# An antibody interface with a bacterial DUF1844 protein

The target is a bacterial DUF1844 domain-containing protein, or possibly one domain of it. The binder, an antibody Fv, initially covers a site made of two helical stretches and a loop.

Target sequence: MNTPNENSPQTGHEKLEASFSMLIMSIASSALMSLGLSPDPHTGKMQPDKNVARFNIDLLAILKEKTKTNLTAEEQDLLTHILQDLQMKFLQMK

Starting Fv: VH: QVQLVQSGAEVKKPGASVKVSCKASGYTFTNYQINWVRQAPGQGLEWMGEIVPFNGYTYYDEKFQGRVTMTRDTSISTAYMELSRLRSDDTAVYYCARTSEFSPPYLVYWGQGTTVTVSS VL: DIQMTQSPSFLSASVGDRVTITCRASQSLFKFLAWYQQKPEKAPKRLIYKASNLESGVPSRFSGSGSGTEFTLTISSLQPEDFATYYCQQHLISLSTFGQGTKLEIK

Folding the sequences together gives this model.
């Protein structure tokens, strides 16, 4: 039970950091999986789903609106560019 | 043991095209993006673009838009990069590289490189 | 469309020196920046991902720091095998960009 999985693949384990930027990237990762651009880390399979992709992108848009005037310059910059990039990829989805 | 093995060196004349192959092994080919990066003699790394083997989607740097085509054949786990209308400043080593499993798409596994020489 | 600028472009230092290389981005990357080492006639090797996470097998004398638009790679005590060119790279969601490189020469 206590044995760490230090024999994971050569890309080491990601540290958990609670922040608004990490929330953005968590939702963005979900969008990437449903866009068919990243595999599900648990199954290793690509599972594109246009409706789920739209859903996650809309969540980021809602976050942008609900946090208007309450973001640092860095948070605002990141959220704006991530959302624009995901919208671009969504438009290319078949 | 993830491995990317590229096709051999090419010598081309200006105006021609070159197609470099990158054969992947040791993992599920369709699960990870393949990036193409080149390096002219004495110069830095220059990202050219990427392909998603699962669906064939490509994203190219604006500098190469219109001259580069990235494709793949999932049946033989091979990615391809074709650069057309070659000119002498396209002389470079061309690398394929695979993204990481657990982080944003950073390049962990690299092919050995393919030297393309364009003689004027 | 993100511009990446490294400084310095060229650096000469002695074994044992502390070396710092800086990478500046035209837009916020948060912490999504990687550092690579490239030795002559070899493919690049990733040293650091997400600004500060050391790749497995990379000596602890290498460290990375920064967030947003400014990032540093530090070698705390330079060794002869550290002669190489160092690159930063960004790749958030869309396009990727490398910095122009820093060539490190050991005196």
């Amino acid at each position: 039970m206590n044995t760490p999985n230090e024999n994971s693949p050569q890309t080491g384990h990601e540290k958990l950091e609670a922040s608004f930027s990490m929330l953005i990237m968590s939702i963005a990762s979900s969008a990437l999986m449903s866009l068919g651009l990243s595999p599900d880390p648990h199954t290793g399979k690509m599972q594109p789903d246009k409706n789920v992709a739209r859903f996650n992108i809309d969540l980021l848009a809602i976050l942008k609106e609900k946090t208007k005037t309450n973001l640092t310059a860095e948070e605002q910059d990141l959220l704006t560019h991530i959302l624009q990039d995901l919208q671009m990829k969504f438009l290319q989805m078949k | 043991q993830v491995q990317l093995v590229q096709s051999g060196a090419e010598v081309k004349k200006p105006g021609a095209s070159v197609k470099v192959s990158c054969k992947a092994s040791g993992y599920t080919f369709t699960n990870y993006q393949i990036n193409w990066v080149r390096q002219a003699p004495g110069q830095g790394l220059e990202w050219m673009g990427e392909i998603v083997p699962f669906n064939g989607y490509t994203y190219y740097d604006e500098k190469f838009q219109g001259r580069v085509t990235m494709t793949r054949d999932t049946s033989i786990s091979t990615a391809y990069m074709e650069l057309s209308r070659l000119r002498s400043d396209d002389t470079a080593v061309y690398y394929c590289a695979r993204t990481s499993e657990f982080s944003p798409p950073y390049l962990v596994y690299w092919g050995q490189g393919t030297t393309v020489t364009v003689s004027s | 469309d993100i511009q990446m600028t490294q400084s310095p472009s060229f650096l000469s230092a002695s074994v044992g020196d502390r070396v710092t290389i800086t990478c500046r981005a035209s837009q916020s990357l948060f912490k999504f920046l990687a550092w690579y080492q490239q030795k002559p006639e070899k493919a690049p090797k990733r040293l650091i991902y997400k600004a500060s996470n050391l790749e497995s097998g990379v000596p602890s004398r290498f460290s990375g720091s920064g967030s947003g638009t400014e990032f540093t790679l530090t070698i705390s005590s330079l060794q002869p095998e550290d002669f190489a060119t160092y690159y930063c790279q960004q790749h958030l969601i869309s396009l990727s960009t490398f910095g122009q490189g820093t060539k490190l020469e050991i005196k």

HC and LC mark residues of the antibody's heavy and light chains, and unprefixed residues belong to the target. Numbering is sequential along each chain. All structures and binding effects here come from computation, not experiment. Each mutant is compared with the template, the best design up to that point.

## CDR-L1 and CDR-H3

LC Q27E + LC S28R changes two neighbors: the glutamine hydrogen-bonds to H81, and the serine lies against E74 and D77, with a backbone bond to D77. The mutant ranks far lower. No reliable complex emerges, so contacts cannot show which new charge is responsible.

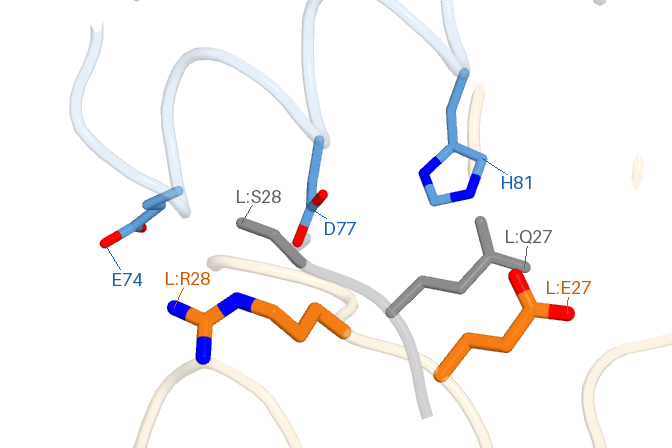
LC Q27E + LC S28R near E74, D77 and H81, with old side chains in gray, new ones in orange and target residues in blue. The close-ups each come from a single predicted structure, whose polar contacts are dashed; only those that persist from model to model count as bonds in the text.

HC P104F + HC L107R replaces two CDR-H3 residues that have no steady contact with the target. The pair is predicted to strengthen binding greatly and becomes the template. HC F104 only grazes S29, whereas HC R107 bonds to the backbone of N5 and rests on Q10. HC V2, HC G26 and HC Y32 gain hydrogen bonds to E6 or N7. The long arginine probably helps secure the target's N-terminal tail, though the phenylalanine may also contribute.

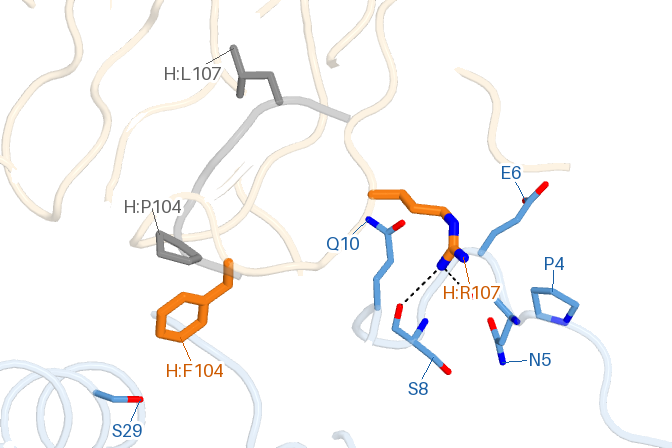
HC P104F + HC L107R with N5, E6, Q10 and S29, the old binder overlaid on the new pose.

HC R98D + HC R107L removes that arginine along with another, which bonds to N7 and the backbone of E6. This combination ranks lower. Neither replacement holds the target, the pose shifts, and the three neighboring bonds to the tail disappear. The tail appears to need hydrogen-bond donors, which neither new side chain supplies.

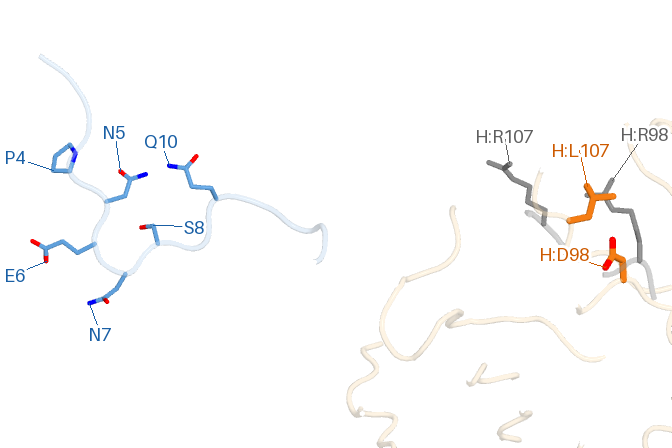
HC R98D + HC R107L beside N5, E6, N7 and Q10.

HC R107T alters only the residue touching N5 and Q10. Binding is predicted to weaken. Threonine bonds to Q10 but not N5, while HC R98 loses its bond to E6 and LC N53 lets go of E14. A short polar side chain seems unable to match arginine's reach.

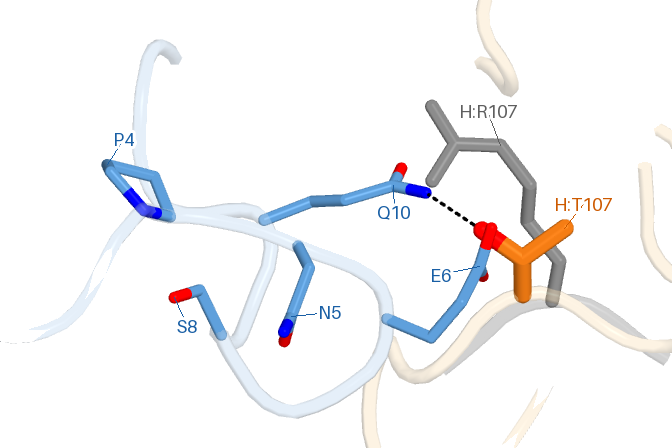
HC R107T beside N5, E6 and Q10.

In HC Y27T + LC S28H, the outgoing tyrosine brushes N7 and the serine bonds to E74 and D77. The predicted effect is strongly deleterious, and the complex cannot be modelled with confidence. Both mutants that replace LC S28 with a larger residue fare badly, which suggests limited room, but neither isolates that position.

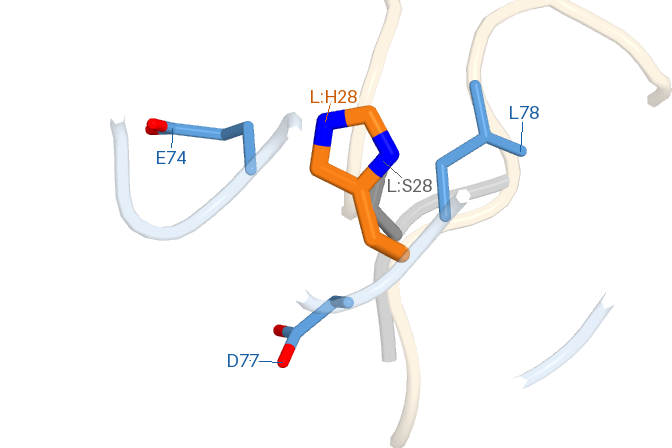
LC S28H near E74, D77 and L78.

## CDR-L3 and the surrounding loops

LC S94Y puts an aromatic ring where serine makes glancing contact with D85. The mutant ranks lower. Tyrosine lies against D85 and bonds to it through its backbone, but LC I93 loses L86 and K89 while gaining H81. The ring may displace its neighbor at a cost that outweighs the new contacts.

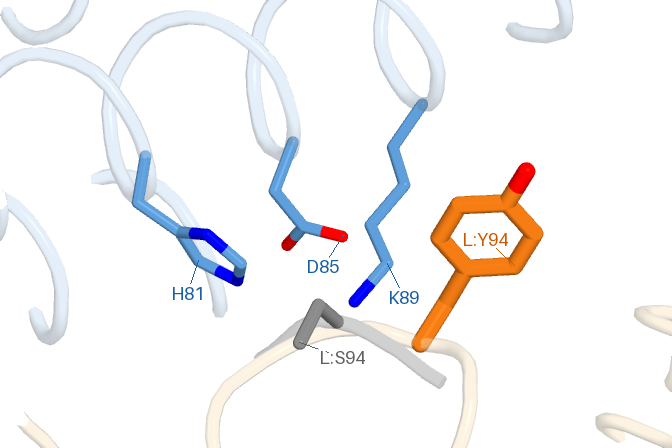
LC S94Y with H81, D85 and K89.

HC V52N + HC P105T replaces a valine resting on L37 and a proline that touches P9 and Q10, with backbone bonds to Q10. Together they are predicted to be deleterious. Asparagine keeps L37 and adds a bond to the G36 backbone. Threonine retains one backbone bond to Q10 but no longer nestles against it, and LC S56 loses its own bond there. A looser hold on Q10 is a plausible cause.

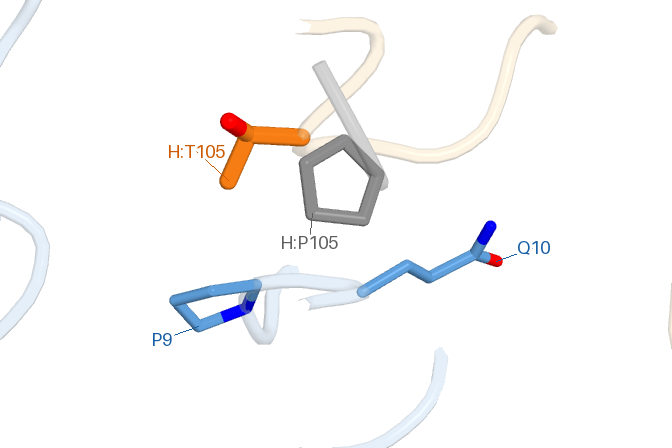
HC P105T beside P9 and Q10.

LC F32L + LC L95P exchanges a phenylalanine lying on M25 and a leucine with no stable target contact. This mutant ranks higher and is carried forward. LC L32 still covers M25, and LC P95 remains off the target. HC Y57 gains L37 and HC F102 gains I82, while some CDR-H2 contacts with K89, Q92 and M93 lapse. The smaller side chain or a stiffer CDR-L3 may improve hydrophobic fit, but their effects cannot be separated.

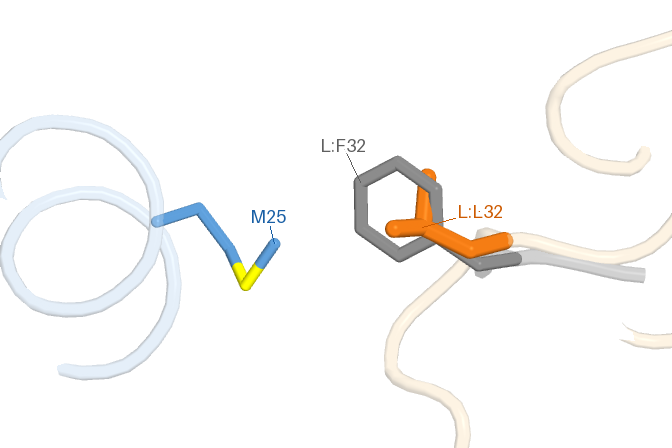
LC F32L beside M25.

LC I93F enlarges a side chain that sits against D85. The substitution is predicted to be neutral and is not kept. The ring spreads over H81, I82 and D85, but HC F102 loses I82, LC Q27 its bond to H81, and LC L92 its contact with L78. Gains and losses apparently cancel.

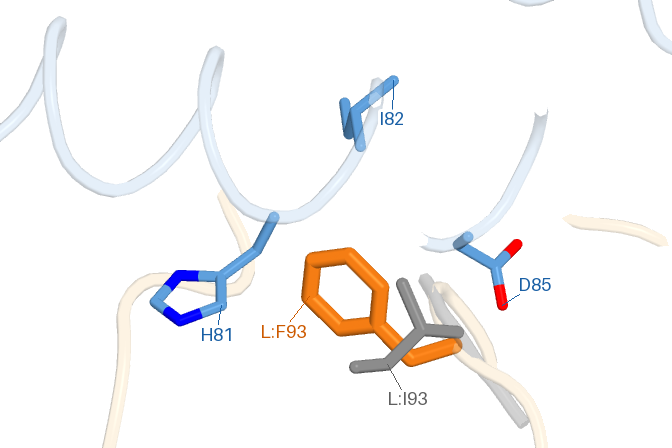
LC I93F with H81, I82 and D85.

LC L29Y + LC Y49T changes a leucine that skims L78 and a framework tyrosine set against Q10. Predicted binding weakens sharply. LC Y29 only brushes E74, LC T49 has no steady contact, and HC V2 and HC R107 lose bonds to the tail. Removing the ring that supports Q10 may loosen the tail, although added bulk in CDR-L1 could also be responsible.

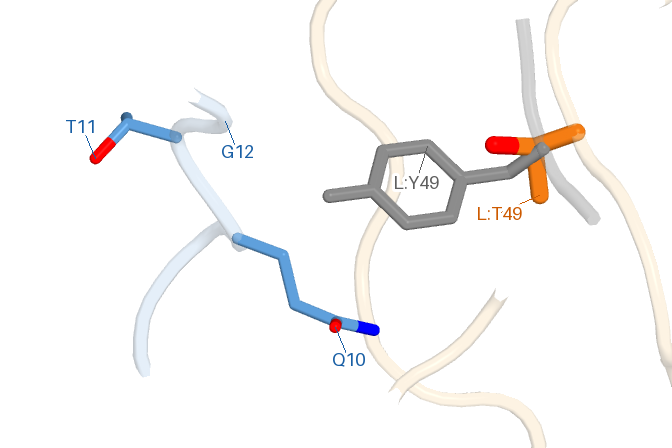
LC Y49T near Q10, T11 and G12.

## The tip of CDR-H3

HC S103P replaces a serine lying against S29. It is predicted to be beneficial and joins the template. Proline keeps S29 and extends to L32 and S38. Elsewhere, HC R107 trades its N5 bond for a backbone bond to Q10, LC R46 bonds to Q10, and the LC S94 backbone bonds to D85. The ring probably offers both nonpolar surface and a well-fitting, restrained turn.

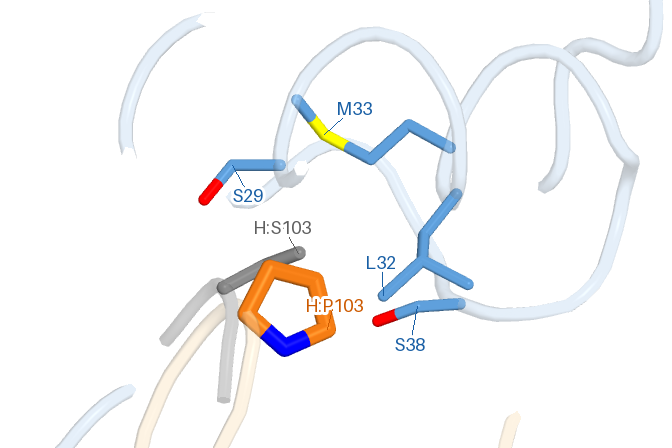
HC S103P with S29, L32, M33 and S38.

HC Y59L + HC P103D changes that proline and a tyrosine touching M88. The result ranks far below the template. Leucine still meets M88, but aspartate holds none of the proline's partners, and a new salt bridge from HC E101 to K89 does not compensate. Lost packing and the cost of burying a charge make the aspartate the likelier cause, though it is not tested alone.

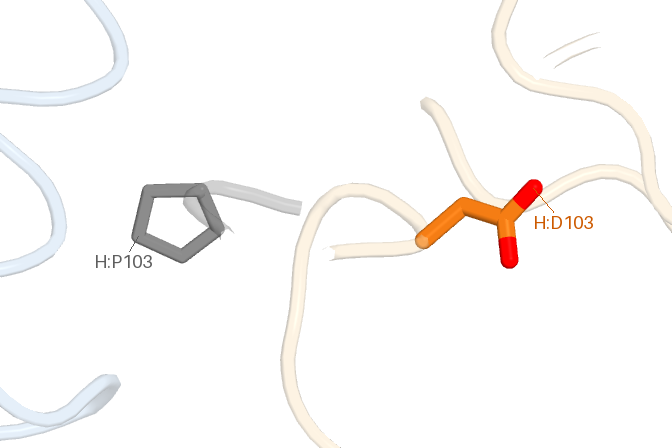
HC P103D, with the old binder overlaid on the new pose and no target residue close enough to draw.

## CDR-L2 and CDR-H2

LC N53D makes an acid of an amide that lies against E14 and hydrogen-bonds to it. The ranking is about the same, and the template stands. Two negative charges now sit close together, and bonds to Q10 and D85 are lost elsewhere. The contacts do not explain this tolerance.

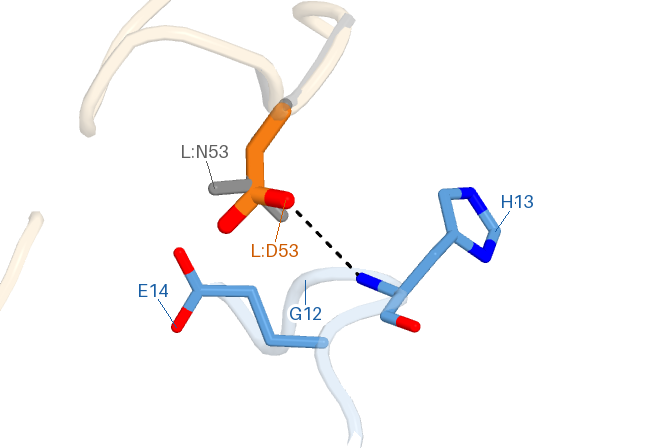
LC N53D near G12, H13 and E14.

LC E55S shortens a glutamate at the edge of Q10. Its predicted effect is neutral, so it is not retained. Serine makes no lasting contact, LC Y49 gains a bond to the G12 backbone, and HC R107 loses one to Q10. The glutamate seems to contribute little.

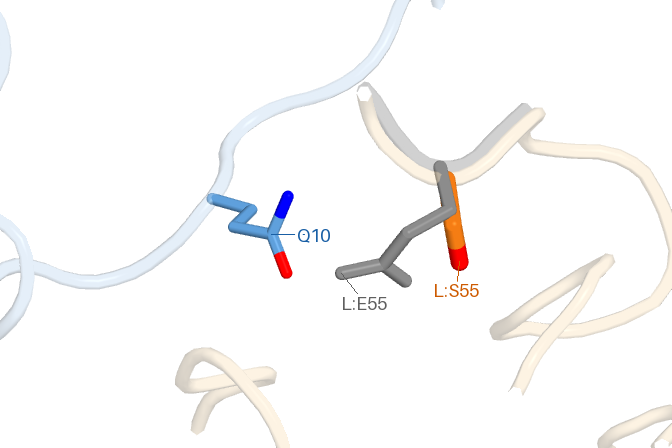
LC E55S near Q10.

HC G26T + HC N55L replaces a glycine whose backbone bonds to N7 and an asparagine bonded to the G36 backbone. The mutant ranks about level with the template, which stays. Threonine grazes E6, HC T28 takes up bonding to N7 as HC R98 loses it, and leucine settles on P48. These substitute contacts probably offset the losses.

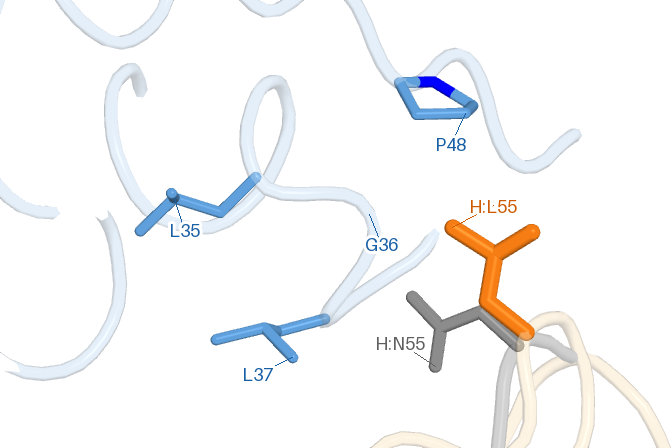
HC N55L with L35, G36, L37 and P48.

LC E55T + LC I93H changes the glutamate bordering Q10 and the isoleucine on D85. The pair is predicted to weaken binding. Threonine has no steady partner, histidine meets H81 instead of D85, and heavy-chain bonds to G36 and Q10 are lost. Since LC E55S is tolerated and the neutral LC I93F preserves the D85 contact, suspicion falls on the histidine, without proof.

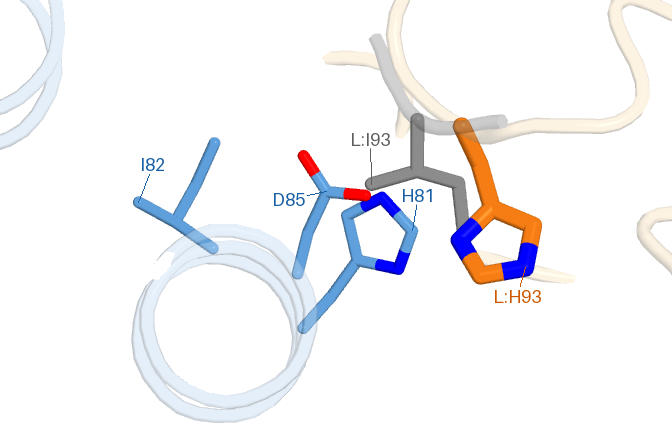
LC I93H with H81, I82 and D85.

## The assembled interface

The best design carries HC S103P + HC P104F + HC L107R + LC F32L + LC L95P. It ranks far higher than the starting Fv, and its interface is predicted with confidence.

Final Fv: VH: QVQLVQSGAEVKKPGASVKVSCKASGYTFTNYQINWVRQAPGQGLEWMGEIVPFNGYTYYDEKFQGRVTMTRDTSISTAYMELSRLRSDDTAVYYCARTSEFPFPYRVYWGQGTTVTVSS VL: DIQMTQSPSFLSASVGDRVTITCRASQSLFKLLAWYQQKPEKAPKRLIYKASNLESGVPSRFSGSGSGTEFTLTISSLQPEDFATYYCQQHLISPSTFGQGTKLEIK

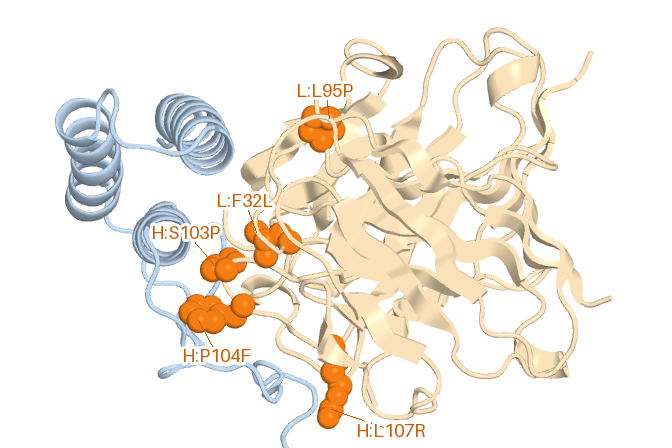
The final complex, with the target in pale blue, the binder in pale orange and side chains that differ from the start as orange spheres.

The predictions favor a CDR-H3 with a nonpolar tip and hydrogen-bond donors at its base. HC F102 and HC P103 cover the helix around S29 and L32, and HC F104 touches P9, M33 and P41. The long arginines HC R98 and HC R107 hold the tail, helped by the rings of HC P105, HC Y106 and LC Y49.

Around this center, the favored design keeps hydrophobic side chains: LC F30, LC L32 and LC L92 around M25, HC V52 on L37, and HC F54 on M46 and P48. It also retains small serines at LC 28 and LC 94, and a nonpolar residue at LC 93 against D85.

The predictions argue against shortening the arginines or putting a large ring at LC 94. Paired substitutions caution, less directly, against bulk at LC 28, an acid at HC 103, and removal of the rings beside Q10. HC 26, HC 55, LC 53 and LC 55 each tolerate at least one substitution, but without predicted gain.